The target was a type II toxin-antitoxin system RelE/ParE family toxin from Rhodopseudomonas.

Target sequence: MKLSWSRAALADLNRFAAFLQDHHPALARRIGAEILKRAEVLSDYPEFGRPIRDRDFRELVLPVMGGTYVLRYAYGANGVVILRVFHSREQRDT

Starting minibinder: MKLTKKVAKKLVKEIGKELGLSKEVVKEAIKALKEFVKTNEETAKENPALSPPEDNEVNRENSEEALRALVKAELDLQVEYLKEKEKEAQ

A model of the two together, with the target as the first chain:
């Protein structure tokens, strides 16, 4: 199944990199790479993340380099799309 | 099959042996997957109302193939990390 990233999800990743780049540049680089690599499981196993009540998306929780990130995604006949990436301390739409 | 820390450790050891991977790779993959389990357990406690109980059980009741793919992906990541460490040492 094809895995793709929405413009919003890519903007989320860039936001995390920009936030960390001034103080923790090695961490910023690693977080992006690890998130991308671990998200690959969803291409073959899109049901792996937890479903969210009354929503048409799922979330996969990833601990990365001491932080916690949440991939919000949906899937269907056309593949898997990562819709958003959140840090665990961010407010998200509930 | 539910992904517990015990299941994660068992699958990493089995797949690591099947692929001929080093003990260091296996050890680091076990550590990473135990953290994955811990973090997912903590997230479920923080937001129990966001996921219906039956849906949470469905997320924890995964096929063995899905869990093995997760473990394989983690082992692959640890192999790439070890290769990066070896390049930095040269």
């Amino acid at each position: 199944m094809k895995l793709s990233w929405s413009r919003a999800a890519l903007a989320d990743l860039n936001r995390f990199a920009a936030f960390l780049q001034d103080h923790h540049p090695a961490l910023a680089r690693r977080i992006g790479a690890e998130i991308l690599k671990r998200a690959e499981v969803l291409s073959d196993y899109p049901e792996f993340g937890r479903p969210i009540r009354d929503r048409d998306f799922r979330e996969l929780v990833l601990p990365v380099m001491g932080g916690t990130y949440v991939l919000r995604y949906a899937y269907g006949a056309n593949g898997v799309v990562i819709l958003r990436v959140f840090h665990s301390r961010e407010q998200r739409d509930t | 099959m539910k992904l517990t820390k015990k299941v994660a450790k068992k699958l990493v050891k089995e797949i690591g042996k099947e692929l001929g991977l080093s003990k260091e790779v296996v050890k680091e993959a076990i550590k990473a997957l135990k953290e994955f389990v811990k973090t997912n357990e903590e997230t479920a406690k923080e937001n129990p109302a966001l996921s219906p109980p039956e849906d949470n059980e469905v997320n924890r009741e995964n096929s063995e193939e899905a869990l093995r793919a997760l473990v394989k992906a983690e082992l692959d990541l640890q192999v790439e990390y070890l290769k990066e460490k070896e390049k930095e040492a040269q």

Binding was never measured, and all structures and outcomes described here are computational predictions.

The first step made the change A73D in helix 3 of the binder, where the alanine only grazed target K37. The variant ranked worse than the starting design and could not be placed reliably on the target. An aspartate might seem a good partner for a lysine, but target E40 and V41 also lay nearby, and its charge probably suited neither the acidic nor the nonpolar neighbor.

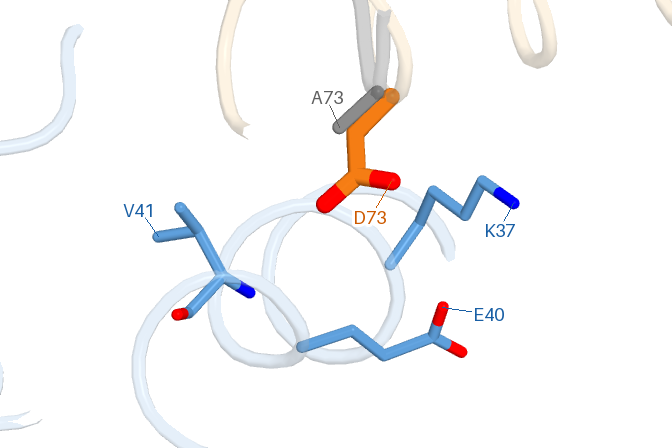
A73D laid onto the earlier pose near target K37, E40 and V41, with the old side chain gray, the new one orange and target residues blue. Here and below, any dashes link polar atoms that lie close in one sampled model; the text follows the consensus of the predictions, so the two can differ.

S51A altered the binder loop between helices 2 and 3, where the serine hydrogen-bonded to target R50 and to the backbone of target P51. This change also ranked worse, and its binding mode was uncertain. Alanine is essentially serine without the hydroxyl, so the likely cost was the hydrogen bonding that tied this loop to the target.

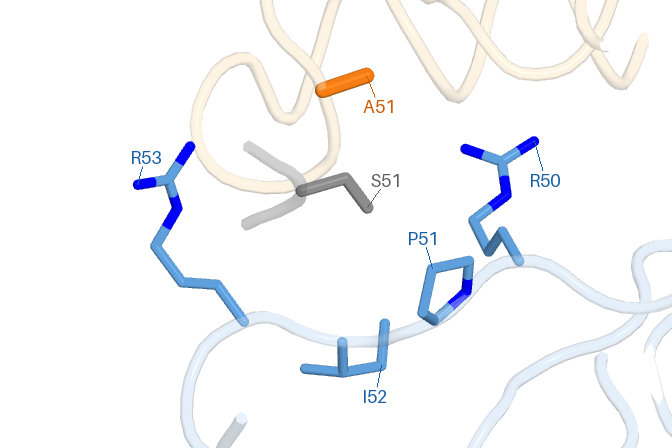
S51A beside target R50, P51, I52 and R53.

Next came N40T+L67E+L70K. In helix 2, N40 hydrogen-bonded to the backbone of target V61, while both leucines, in helix 3, rested against target F48. The combination ranked far worse, with no dependable arrangement of the complex. Placing charges around an exposed phenyl ring probably spoiled a hydrophobic patch, and the shorter threonine may have missed the target backbone, but these effects could not be separated.

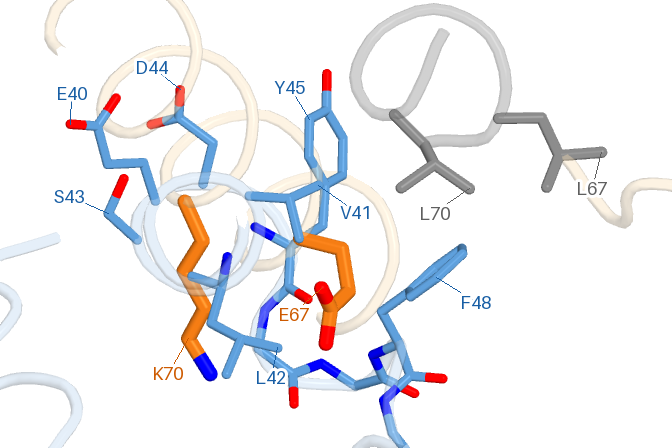
L67E and L70K laid onto the earlier pose, with target residues E40 through G49.

N62M+L70W+L77K replaced loop residue N62 and helix 3 residue L70, both in contact with target F48, along with L77, which lay across E34, K37 and R38 of a target helix. The result ranked far worse, and its contacts could not be trusted. Tryptophan may have been too bulky beside F48, and lysine may have been repelled by target K37 and R38, although no change was tested alone.

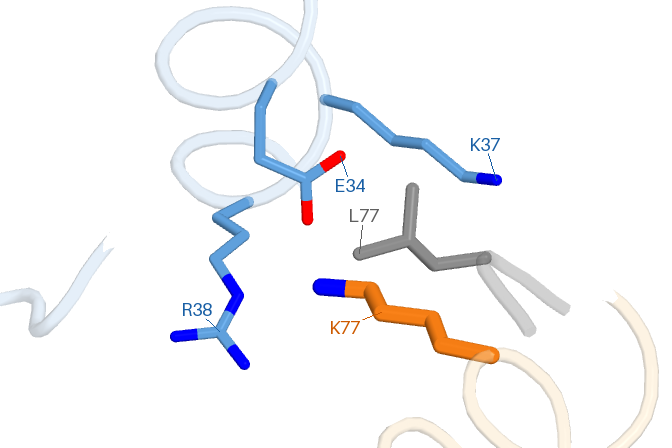
L77K with target E34, K37 and R38.

In helix 2, F36E exchanged a phenylalanine that nestled among target F48, L60 and P63. It ranked far worse than the starting design, and the prediction offered no clear docking. Glutamate is costly to remove from water and lacks the broad face of an aromatic ring, so the binder had probably lost a hydrophobic anchor.

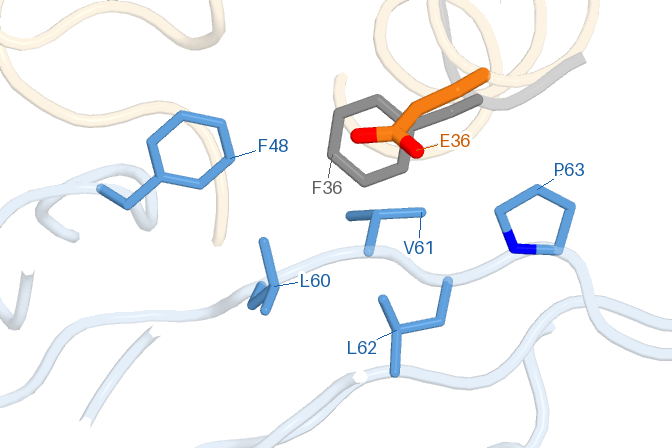
F36E laid onto the earlier pose among target F48, L60, V61, L62 and P63.

The following step, S51D+D55V+N59F, was confined to the binder loop. S51 hydrogen-bonded to target R50 and P51, D55 leaned on that proline, and N59 brushed the target stretch from E47 to R50. The variant ranked worse and its position on the target was unresolved. Loss of the serine could have been enough, given S51A, which left the effects of the new hydrophobic residues unknown.

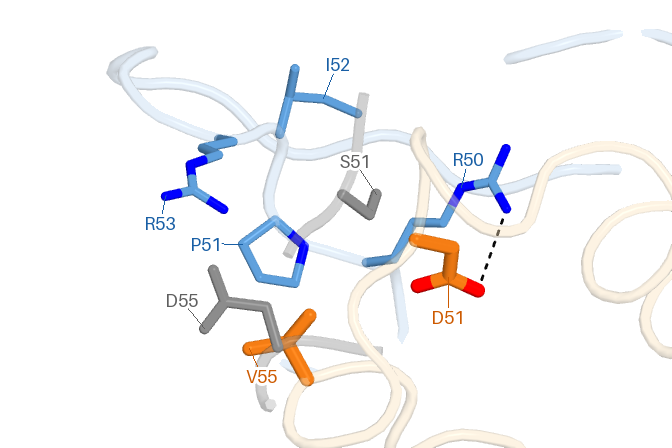
S51D and D55V near target R50, P51, I52 and R53.

S51G removed the side chain of the same loop serine, the hydrogen-bonding partner of target R50 and P51. The ranking was again worse, with no reliable complex to inspect. Glycine may have loosened the loop, but the simplest explanation covering both glycine and alanine was the missing hydroxyl.

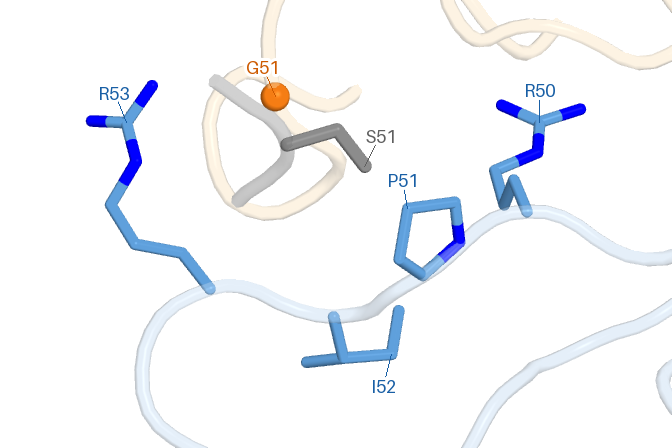
S51G alongside target R50, P51, I52 and R53.

S51F+D55L+N59D revisited the loop positions facing the target segment from E47 to P51, replacing the hydrogen-bonded serine, the aspartate against target P51 and the loosely touching asparagine. This set ranked worse, leaving the starting sequence as the working design. Its placement was too doubtful to reveal new contacts. Phenylalanine could not have supplied the serine's side-chain hydrogen bonds, though the accompanying changes may also have contributed.

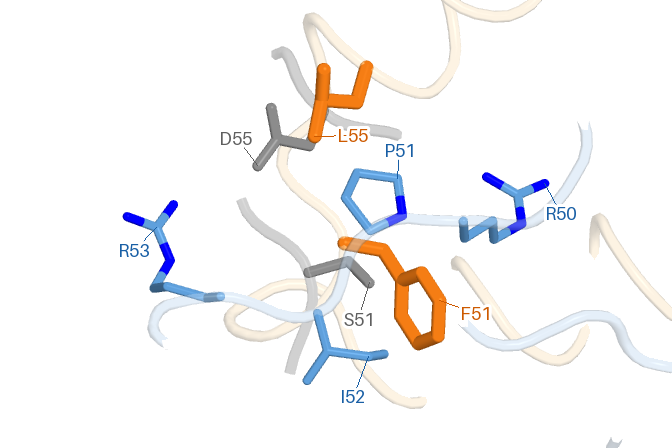
S51F and D55L with target R50, P51, I52 and R53.

T43Y changed a helix 2 threonine that sat against target V61. The variant ranked better and became the working design. The tyrosine retained V61, extended to target R50, V70 and R92, and hydrogen-bonded to target E59 and R92. Its ring probably covered strand surface beyond the reach of threonine while presenting a hydroxyl to the polar rim. Elsewhere, binder R60 gained hydrogen bonds to the target backbone at E47 and G49, whereas those from binder A49 to target R53 and from binder S51 to target P51 were lost.

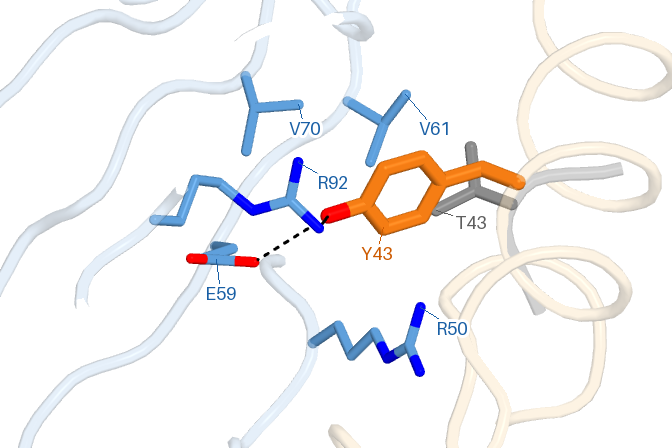
T43Y among target R50, E59, V61, V70 and R92.

With Y43 in place, N62K substituted the loop asparagine that touched target F48. It ranked worse than the working design. The lysine lay against target Y45 instead, and the binder shifted, breaking the hydrogen bonds from its R60 to target E47 and G49. New packing against target L62 and R50 apparently did not make up for this displacement.

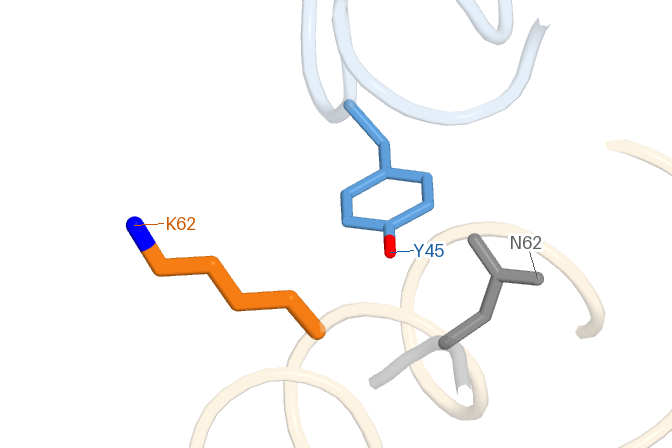
N62K near target Y45, with the old binder laid onto the new pose.

A49M+E65I+A69S involved a loop alanine in marginal contact with target R53 and helix 3 residues that both bore on target Y45. Together they ranked worse. M49 met target I52 and made a backbone hydrogen bond with target R53, and S69 hydrogen-bonded to target D44, but I65 had no lasting contact. The binder also moved and lost the R60 hydrogen bonds, which may have outweighed the additions.

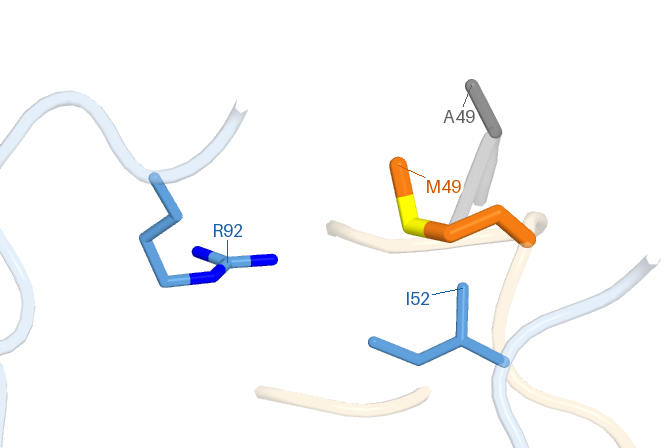
A49M with target I52 and R92.

E65I was then made alone, replacing the helix 3 glutamate that lay along target Y45. This too ranked worse. The isoleucine found no consistent partner, the binder shifted, and its R60 again let go of the target backbone, so this change was sufficient to produce those features of the previous step. A long, flexible glutamate probably reached the tyrosine in a way that a shorter, branched side chain could not.

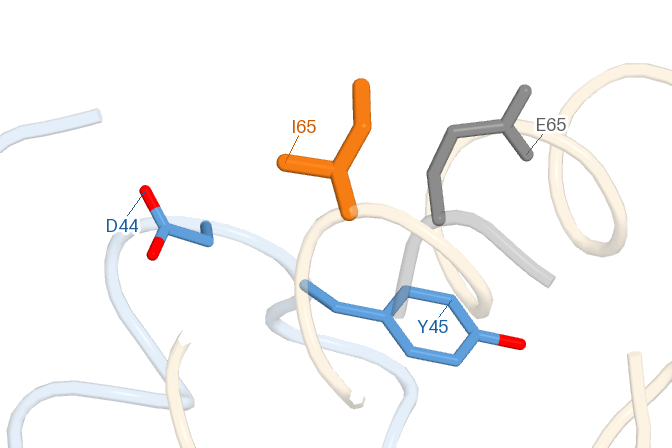
E65I beside target D44 and Y45.

In helix 2, T39L replaced a threonine in contact with target P63 and T68. A worse ranking followed, so the working design still carried only T43Y. Leucine touched the same target residues, and binder Y81 picked up target M65. The contacts did not explain the result.

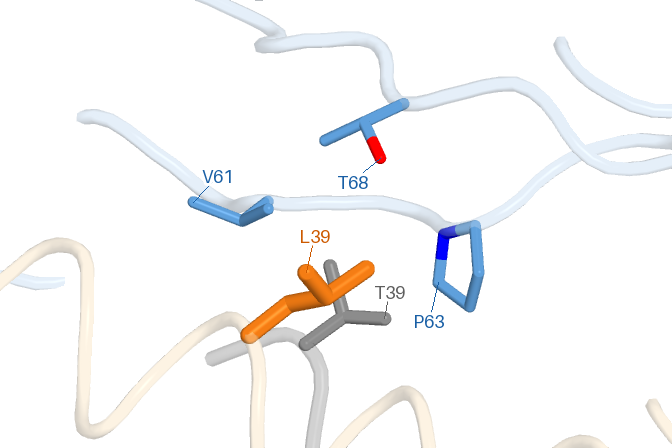
T39L with target V61, P63 and T68.

L67R changed one of the helix 3 leucines covering target F48. The variant ranked far worse, and no credible binding geometry emerged. As in the earlier combination containing L67E, a charged side chain probably fitted poorly in this nonpolar setting, whether by disturbing the interface or the binder's own packing.

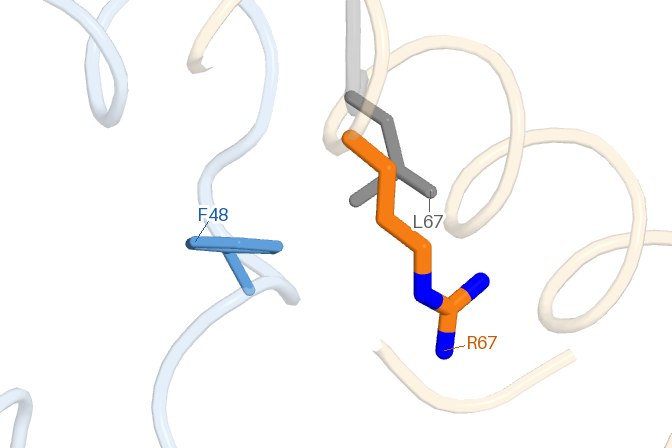
L67R next to target F48.

The next change, E57P, was at a loop glutamate that rested on target R50. It ranked better and joined T43Y in the working design. The proline packed against target F48, as did binder R60, while binder N62 withdrew from that ring. Binder S51 regained its hydrogen bond to the backbone of target P51, and binder F36 reached target L62. Proline may have both stiffened the loop in a useful shape and offered F48 a nonpolar surface.

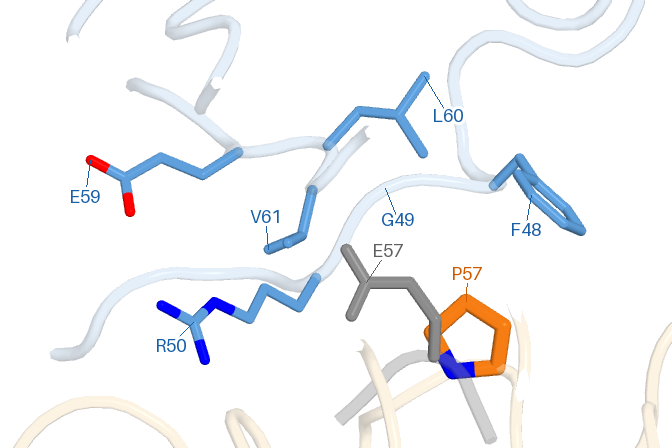
E57P with target F48, G49, R50, E59, L60 and V61.

A66Y enlarged a helix 3 alanine that faced target Y45. This step ranked far worse. The new tyrosine still touched Y45, and binder F36 gained contact with target F48, but binder E65 and L67 parted from target Y45 and F48, respectively. The hydrogen bond from binder S51 to target P51 also disappeared. The large ring probably acted as a wedge where a methyl group had allowed close approach.

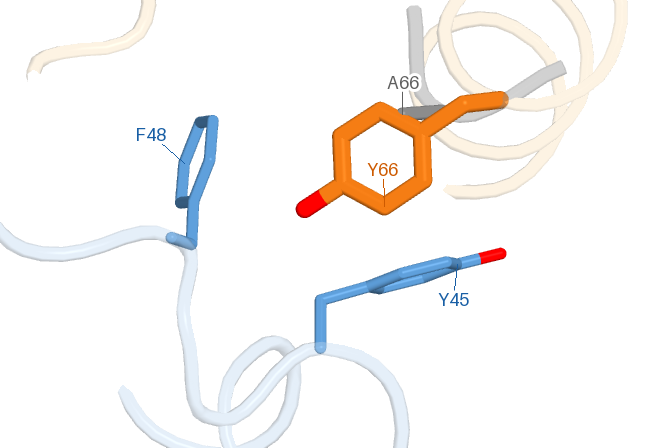
A66Y near target Y45 and F48, with the old binder laid onto the new pose.

A49E+N56S+A73I spanned the loop and helix 3. In the working design, the A49 backbone hydrogen-bonded to target R53, N56 skimmed target R50, and A73 touched target K37. The variant ranked better, and all its changes were kept. E49 and S56 behaved much like their predecessors, whereas I73 spread across target K37, E40 and V41. Binder F36 and N40 also gained packing on target F48 and V61, respectively. Fuller nonpolar packing at position 73 was a plausible reason, consistent with the result for aspartate there, but A73I was never isolated.

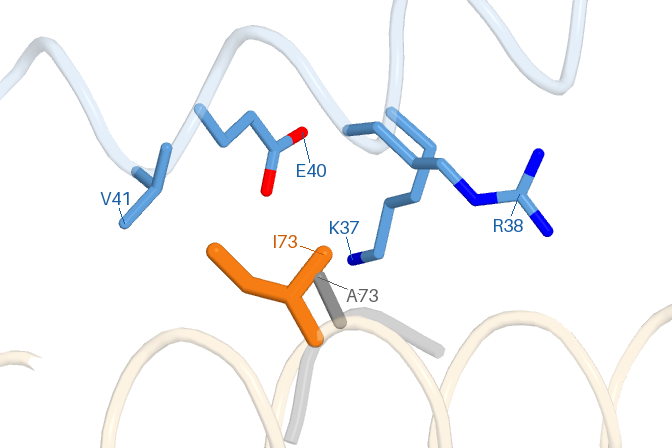
A73I against target K37, R38, E40 and V41.

L77I swapped the helix 3 leucine lying over target E34, K37 and R38 for its isomer. The ranking was essentially unchanged, and the leucine was retained. Isoleucine touched the same residues, suggesting that either shape could cover the aliphatic stems of these charged side chains. Binder D76 gained packing on target K37, while binder F36 lost target L60 and L62 and binder L70 lost target V41.

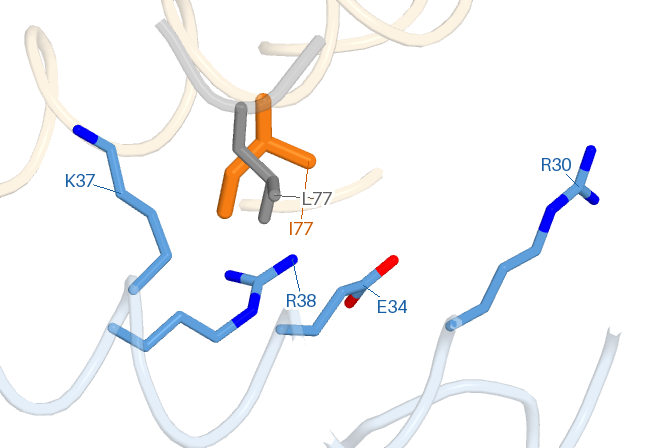
L77I with target R30, E34, K37 and R38.

The best design overall carried T43Y+A49E+N56S+E57P+A73I. It ranked far better than the start, and its interface was predicted with confidence.

Final sequence: MKLTKKVAKKLVKEIGKELGLSKEVVKEAIKALKEFVKTNEEYAKENPELSPPEDSPVNRENSEEALRALVKIELDLQVEYLKEKEKEAQ

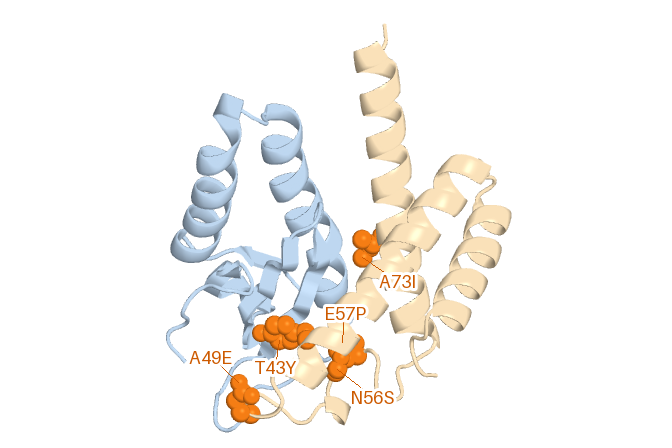
The whole final complex, with the target pale blue, the binder pale orange and side chains that differ from the start as orange spheres.

Taken together, the predictions favored nonpolar cover over target F48 and the neighboring strand from L60 to P63. On the binder, this meant an aromatic F36, leucines at 67 and 70, proline at 57 and tyrosine at 43, with N40 hydrogen-bonding to the strand backbone. Against the target loop from E47 to R53, they favored a small hydroxyl side chain at binder position 51 and poses in which binder R60 reached the backbone. Target Y45 was best matched by a small A66 and a flexible E65. Along the target helix, the preferred design placed aliphatic residues at binder positions 73 and 77, bordered by modelled salt bridges from binder E74, D76 and E84 to target R38, K37 and R30, respectively. Those bridges were not tested, and positions 40, 70 and 73 were judged partly or wholly from combined changes.

The predictions disfavored charged replacements such as F36E, L67R and A73D, a bulky ring at position 66, and every tested replacement of S51. T39L, N62K and E65I were also best avoided, indicating that a longer or more hydrophobic side chain was not in itself enough to improve predicted binding.